Biochemist: What surface does this minibinder cover on its target, gamma-interferon-inducible lysosomal thiol reductase?

Structural biologist: A mostly helical patch, rich in hydrophobic side chains, together with part of the C-terminal tail. All structures and binding effects here are computed, and only experiments could confirm them.

Biochemist: The target sequence is: MSRWLLPALALWAVSGGDALPACNYPPRLWCSSWKIAVACQVEKQCPNLHHRAPAANPVSLSLYYESLCPGCAGFLVVQLFPTWVMLRDIMNITLVPYGNAAEKNVSGKWQFDCQHGQEECLGNMIETCLMNQLRDVDQYFPVIFCMESGSSVVDNLAACLKIYAPDTKLADIQACVTGDVGNKLMHQNAQLTAALDPPHKYVPWILVNGKHTDTLQARAQSALFQLVCELYTGEKPDACKDKAILQKTENLCLN

The 63-residue starting binder is: MERVKKYKKELEKIFKKAVKKYPGDMLKIYRDLLYFVYTSEDVDDGMEAFLLLYPDIVKYGVQ

The two are predicted to dock like this:
């Protein structure tokens, strides 16, 4: 029995406890990045795809947020995306849009109530569906950054897709947003948010290597670049060795 | 602010060169822009200039 038949046929995938991503990418994208090739188990079929294994585990940055929170947008736009662009070889990003939303199940469908109204629920859903449809952080994070850097997160989706993910059809994102796929994915974000330990007290809520502390939260919001360089235990990239960059990013302020 | 406007002009020059150097690779283009920001005299003004460049980047993204 082929292993490919199991993922294609069943909700009962064997990988439920492993946290490994399933291959949901079209075949034309399977060699587009090393992460996609690994997820689709086609590394050997992509001979022109060059990858150097990292010498140490990347620094993990998890952001629990909501799409219309100004503090969340500020962190994402000023700290997280710029740091990630410079240091993406040594860091992993997890984005969980939900924040201070609430949910209830009504006849098998989840209904959501968001702190900044239904427009925020829509923004959370769009960003969740972007991550699901694009899968690769290199593909979806620029789109999310683009949406969050403007004054109208939801209205910017079409333009941001055209710039940063032109192979992705707006209609595919909209189908996820209005359908059962998006509904289930937002419930999963609710479960991830509810499972936070300690429980989140505000947004943006930042975990570094799986931990939230007041010190890590404060440092991430003011000096994320420096924090990532300090926590990485392998050979530091040149950007982490540049004294001018480290000194100037020590207390980067928004505003 | 005059410094933000000055930095935006410098970033526009870097952007035009980077688009030719890395066609279709926005992450490498942004890396060049952010290197300027992080090595500038005032990183806050540089970051503001980078963010103000975004509307022009959107226009160039549609060709």
């Amino acid at each position: 029995m082929s292993r490919w038949l199991l993922p294609a046929l069943a909700l009962w995938a064997v990988s439920g406890g492993d946290a490994l991503p399933a291959c949901n990418y079209p075949p034309r994208l399977w060699c587009s990045s090393w992460k996609i090739a690994v997820a689709c188990q086609v590394e050997k079929q992509c001979p022109n795809l060059h990858h150097r294994a990292p010498a140490a585990n990347p620094v993990s940055l998890s952001l629990y947020y909501e799409s219309l929170c100004p503090g969340c947008a500020g962190f994402l736009v000023v700290q997280l995306f710029p740091t990630w662009v410079m240091l993406r070889d040594i860091m992993n990003i997890t984005l969980v849009p939900y924040g201070n939303a609430a949910e209830k199940n009504v006849s098998g469908k989840w209904q959501f109530d968001c702190q900044h109204g239904q427009e925020e629920c829509l923004g959370n859903m769009i960003e969740t569906c972007l991550m699901n449809q694009l899968r690769d952080v290199d593909q979806y994070f620029p789109v999310i950054f683009c949406m969050e850097s403007g004054s109208s997160v939801v209205d910017n989706l079409a333009a941001c897709l055209k710039i940063y993910a032109p192979d992705t059809k707006l209609a595919d994102i909209q189908a996820c947003v209005t359908g059962d796929v998006g509904n289930k994915l937002m419930h999963q974000n609710a479960q991830l948010t509810a499972a936070l330990d300690p429980p989140h007290k505000y947004v943006p809520w930042i975990l570094v290597n799986g931990k939230h502390t007041d010190t890590l939260q404060a440092r991430a919001q003011s000096a994320l670049f420096q924090l990532v360089c300090e926590l990485y235990t392998g050979e530091k990239p040149d950007a982490c060795k540049d004294k001018a960059i480290l000194q100037k990013t020590e207390n980067l302020c928004l505003n | 602010m005059e410094r933000v406007k000055k930095y935006k002009k410098e970033l526009e020059k870097i952007f035009k060169k980077a688009v030719k150097k890395y066609p279709g690779d926005m992450l490498k283009i942004y890396r060049d822009l952010l290197y300027f920001v992080y090595t500038s005299e005032d990183v806050d003004d540089g970051m503001e200039a980078f963010l103000l460049l975004y509307p022009d980047i959107v226009k160039y993204g549609v060709q």

What happens with binder mutation Y38D?

Structural biologist: Y38, on helix 2, rests against target M86, F225, I245 and T249. Aspartate is predicted to diminish binding greatly. No reliable pose emerges, probably because a short, charged side chain suits this greasy site poorly.

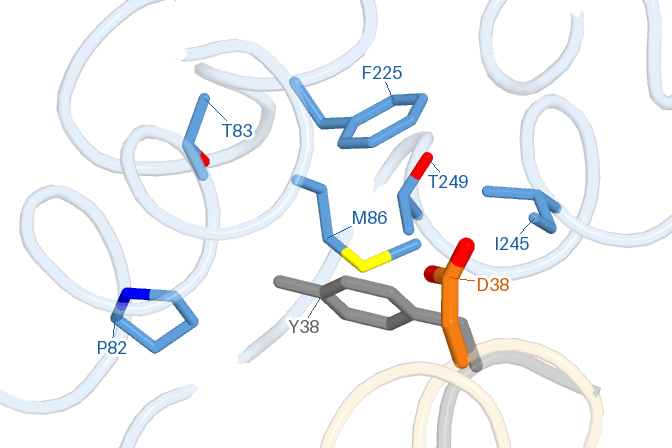
Y38D overlaid on the earlier pose near target M86, F225 and I245, with the old side chain gray, the new orange and target residues blue. In every panel, a dashed line is a polar contact in that particular model; some don't hold up in repeat predictions, and the text doesn't count them.

Biochemist: And Y30A/R31M/Y35L?

Structural biologist: On helix 2, Y30 contacts target F81 and hydrogen-bonds to Y164, R31 grazes target V85 and M86, and Y35 meets target I245. Together these mutations are predicted to diminish binding sharply. The replacements touch only target V85 and M86, and binder D44 loses its hydrogen bond to target C253. Shrinking position 30 may leave a cavity, though its effect isn't isolated.

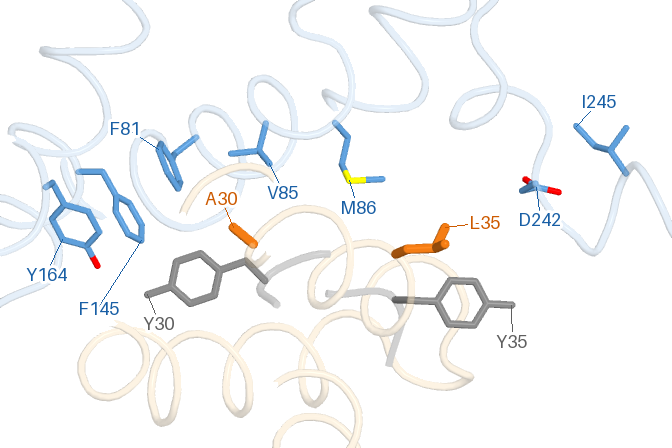
Y30A/Y35L beside target F81, M86, Y164 and I245.

Biochemist: What about L27K?

Structural biologist: L27, on helix 2, nestles against target W84, R88 and D138. Lysine is predicted to diminish binding severely, leaving no dependable pose. It plausibly spoils hydrophobic packing while bringing positive charge near that arginine.

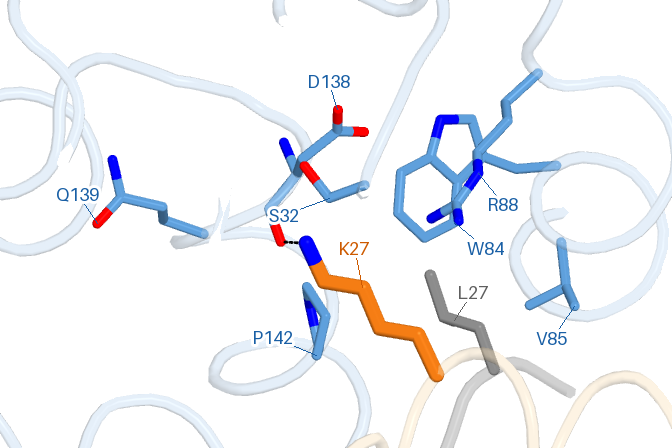
L27K beside target W84, R88 and D138.

Biochemist: How does L27Q/Y38E/G61N fare?

Structural biologist: L27 and Y38 hold the sites just described, while G61, on helix 3, has no steady partner. The trio is predicted to diminish binding greatly. The binder cannot be placed reliably, perhaps because two packing residues become much more polar.

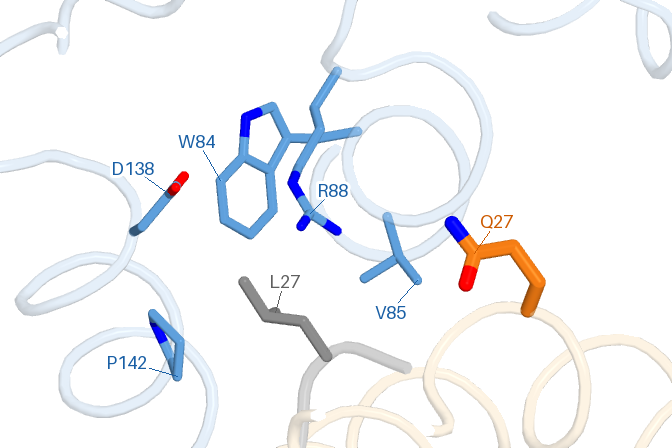
L27Q overlaid on the earlier pose near target W84, R88 and D138.

Biochemist: And L27A/L51V/Y54M?

Structural biologist: Besides L27, this alters helix 3, where L51 touches target V77 and F145, and Y54 lies against target C146, hydrogen-bonding to its backbone. Predicted binding diminishes steeply, and the pose is uncertain. Trimming three contact residues probably removes too much packing.

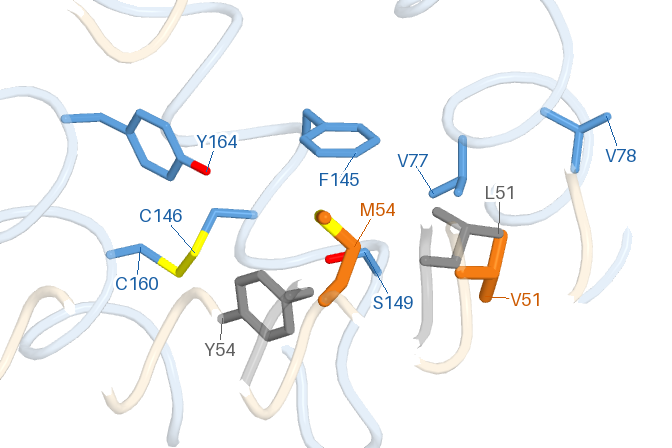
L51V/Y54M beside target V77, F145 and C146.

Biochemist: What does G61A do?

Structural biologist: G61 makes no lasting target contact. Alanine is predicted to diminish binding. Its methyl group reaches target I163, so the contacts don't explain the loss.

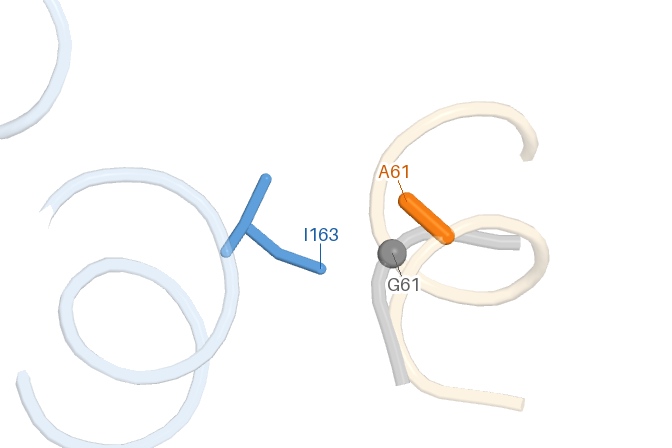
G61A beside target I163.

Biochemist: And M47Q?

Structural biologist: M47, on helix 3, leans on target P82. This mutation is predicted to diminish binding strongly. Glutamine hydrogen-bonds to the backbone of target V78, and binder E41 gains a backbone hydrogen bond with target K248, but D44's bond to target C253 disappears. The new polar contacts apparently cannot replace methionine's packing.

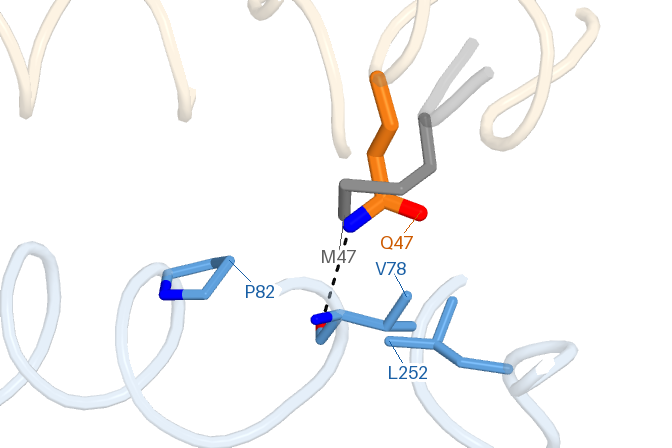
M47Q beside target V78, P82 and L252.

Biochemist: What comes of Y54W?

Structural biologist: Y54 hydrogen-bonds to the backbone of target C146. Tryptophan is predicted to leave binding about the same, so the starting design remains the incumbent. W54 lies against target F145 and Y164, which may offset the lost bond.

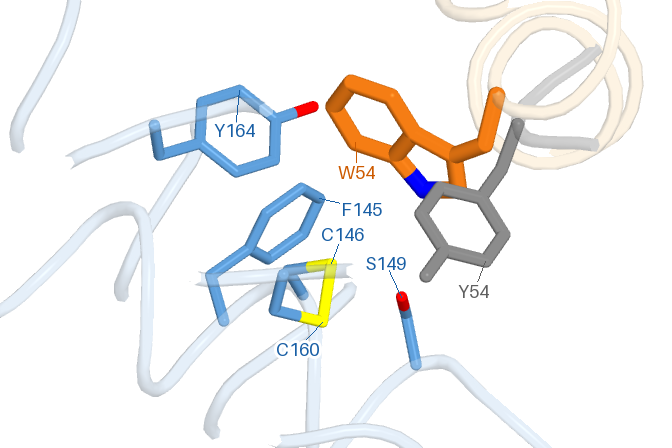
Y54W beside target F145, C146 and Y164.

Biochemist: And V62T?

Structural biologist: V62, on helix 3, only brushes target K162. Predicted binding is essentially unchanged. Threonine touches target I163, and this peripheral position seems to tolerate a similarly sized replacement.

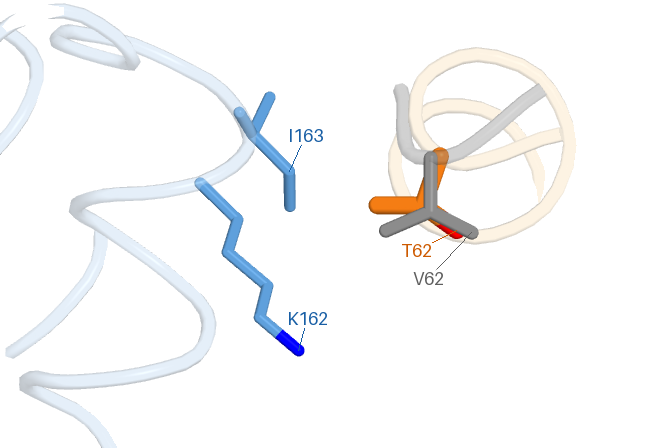
V62T beside target K162 and I163.

Biochemist: How about L34F/Y35V/Y54A?

Structural biologist: L34, on helix 2, sits against target P82, V85 and M86, Y35 against target I245, and Y54 against target C146. The combination is predicted to diminish binding greatly. F34 reaches target F81 while binder Y30 loses it, V35 only skims target M86, and A54 has no steady partner. Crowding at 34 or a gap at 54 could be responsible.

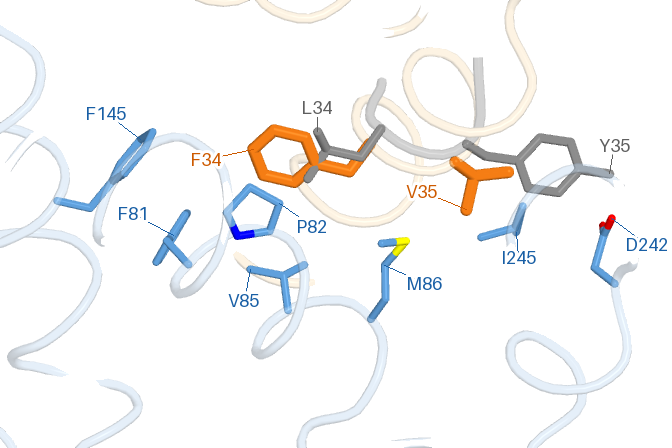
L34F/Y35V beside target F81, P82, M86 and I245.

Biochemist: And Y30L/Y35K/D44E?

Structural biologist: Y30 contacts target F81 and Y164, Y35 meets target I245, and D44, on helix 3, hydrogen-bonds to the backbone of target C253. This set is predicted to boost binding and becomes the incumbent. L30 keeps target F81, K35 grazes target M86, and E44 and M47 both reach target L254. Hydrogen bonds involving backbone also link E41 to target K248 and Y54 to target P142. A better hold on the target's tail may contribute, but no single mutation can take the credit.

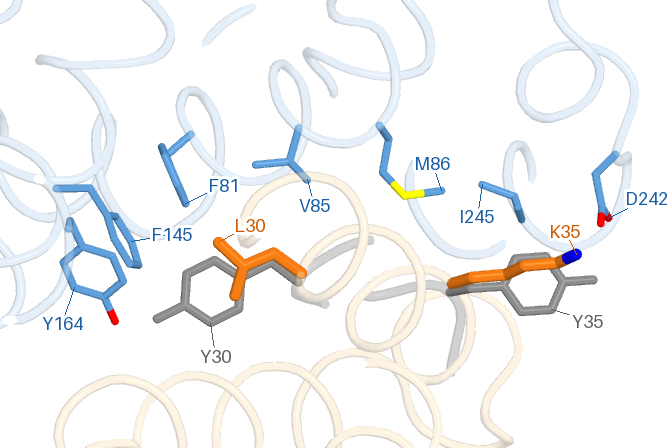
Y30L/Y35K beside target F81, M86, Y164 and I245.

Biochemist: On that background, what about D25N/L27Q/Y38L?

Structural biologist: Loop residue D25 has no steady contact, L27 adjoins target W84, and Y38 fills the site around target F225. These changes are predicted to diminish binding sharply. The pose shifts: Q27 leaves target W84 and hydrogen-bonds to D89, while L38 touches only target P82 and T249. Lost packing likely outweighs a new salt bridge between K35 and target D242.

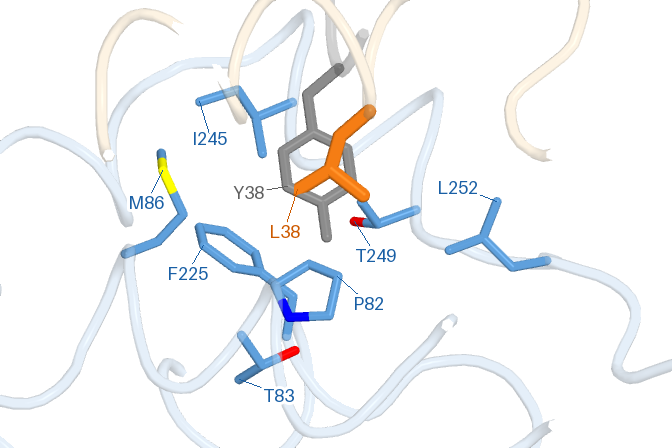
Y38L beside target P82, M86, F225 and T249.

Biochemist: And L27F/Y38F/E41K?

Structural biologist: L27 and Y38 occupy those same sites, and loop residue E41 has its backbone hydrogen bond with target K248. Binding is predicted to diminish. F27 adds target P142, but F38 loses target F225, and neither S40 nor K41 bonds to target K248. Charge repulsion between the lysines might unsettle the loop, although the three effects can't be separated.

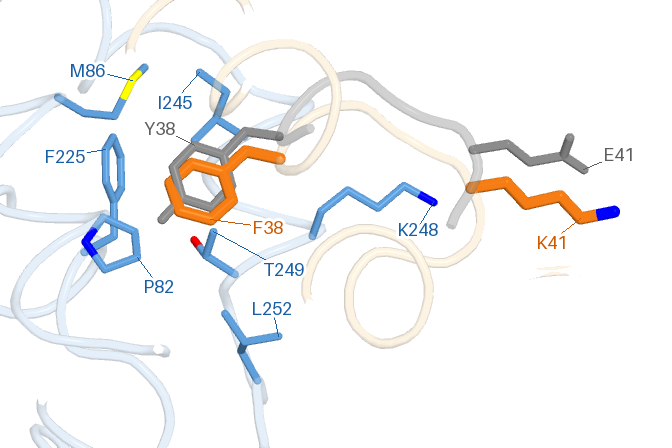
Y38F/E41K beside target M86, F225 and K248.

Biochemist: What does F50H do?

Structural biologist: F50, on helix 3, presses against target F145. Histidine here is predicted to diminish binding greatly. It scarcely reaches that ring, the binder shifts, and contacts from L34 to target M86 and from E44 and M47 to target L254 vanish. The larger, nonpolar ring probably helps seat the binder.

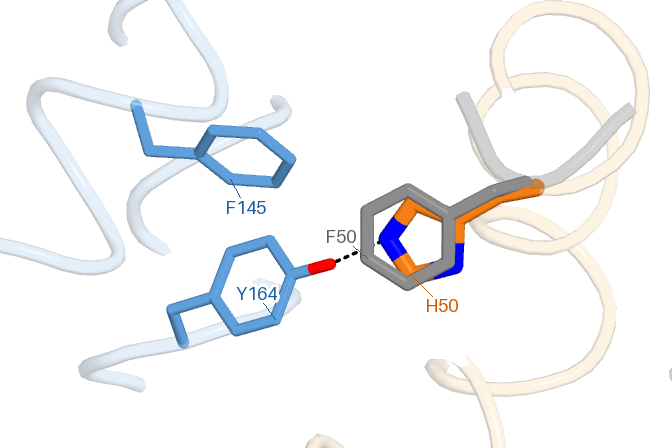
F50H near target F145 and Y164, with the old binder overlaid on the new pose.

Biochemist: And L27N/V43R/M47Y?

Structural biologist: L27 adjoins target W84, V43 on helix 3 touches target K248 and L252, and M47 spans target P82 and L254. Predicted binding diminishes drastically, with no trustworthy pose. Polarity at 27, positive charge at 43 and bulk at 47 are all plausible causes.

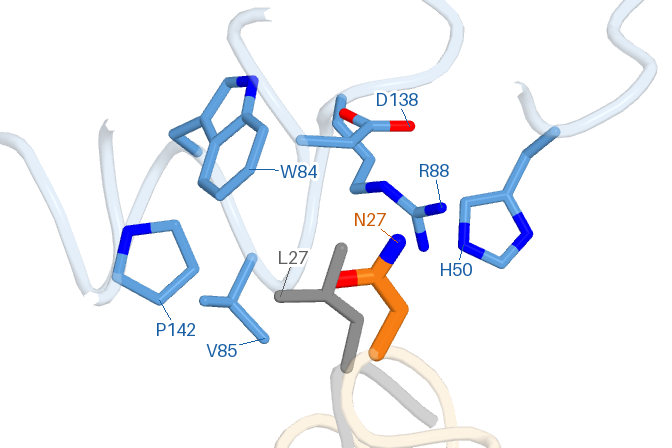
L27N overlaid on the earlier pose near target W84, R88 and D138.

Biochemist: What about Y54H?

Structural biologist: In the incumbent, Y54 contacts target F145, C146 and Y164 and hydrogen-bonds to the backbone of target P142. Histidine is predicted to boost binding, and it is carried forward. It gives up that bond, keeps the three packing partners and hydrogen-bonds to target Y164. Binder M26 gains target I163, L30 gains target Y164, and V58 moves from target I163 to A159. The smaller ring may let its neighbors settle closer.

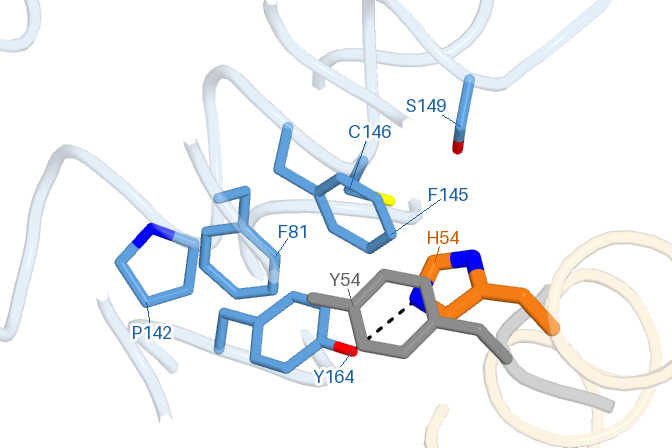
Y54H beside target F145, C146 and Y164.

Biochemist: And D25N/E41D/G61A?

Structural biologist: D25 lacks a steady partner, E41 has its backbone bond with target K248, and G61 now brushes target I163. This trial is predicted to leave binding roughly unchanged, so the incumbent stays. N25 remains unengaged, D41 only grazes target K248, and A61 rests on target I163. The contacts don't reveal why G61A is unfavorable alone in the starting design yet tolerated here.

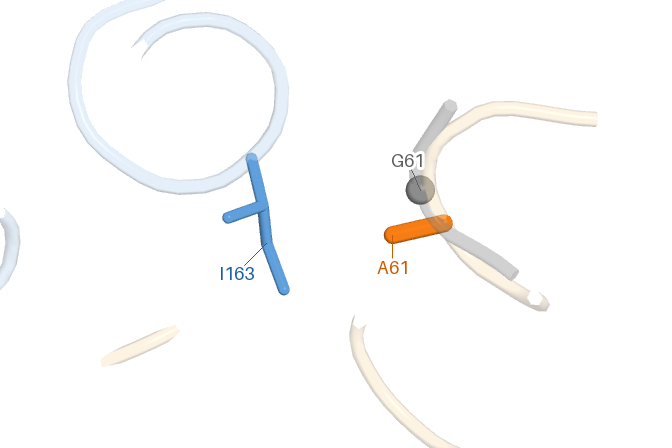
G61A beside target I163.

Biochemist: Which design comes out best overall?

Structural biologist: The one carrying Y30L/Y35K/D44E/Y54H, a combination predicted to boost binding greatly over the start, with a confidently modelled interface. Its sequence is: MERVKKYKKELEKIFKKAVKKYPGDMLKILRDLLKFVYTSEDVEDGMEAFLLLHPDIVKYGVQ

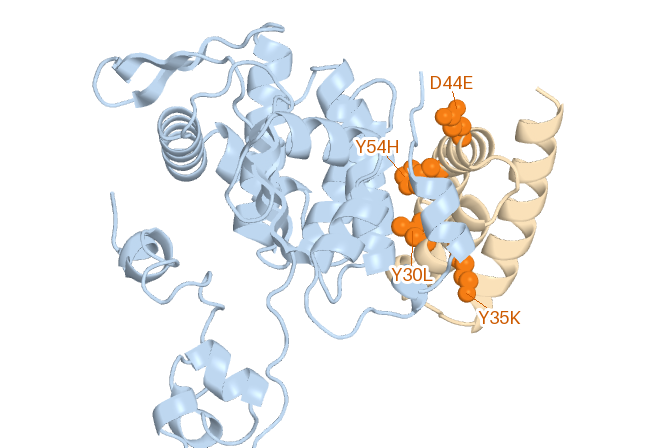
The final complex, with the target pale blue, the binder pale orange and side chains that differ from the start as orange spheres.

Biochemist: So what does this target want from a binder?

Structural biologist: The predictions favor a largely hydrophobic face across two helices. On helix 2, that means leucines at 27, 30 and 34, against target W84, F81 and V85 respectively, and tyrosine at 38 among target M86, F225 and I245. On helix 3, they favor methionine at 47 on target P82, F50 and L51 on target F145, and an aromatic ring at 54, preferably histidine bonded to target Y164. Binder S40 and E41 add backbone hydrogen bonds with target K248, while V43 and E44 cover the target's tail at L252 and L254.

The clearest things to avoid are lysine at 27, aspartate at 38, glutamine at 47 and histidine at 50, which all put charge or polarity into packing sites. Shrinking several contact residues together also fares poorly in the predictions, and a new hydrogen bond or salt bridge need not repay lost hydrophobic contact.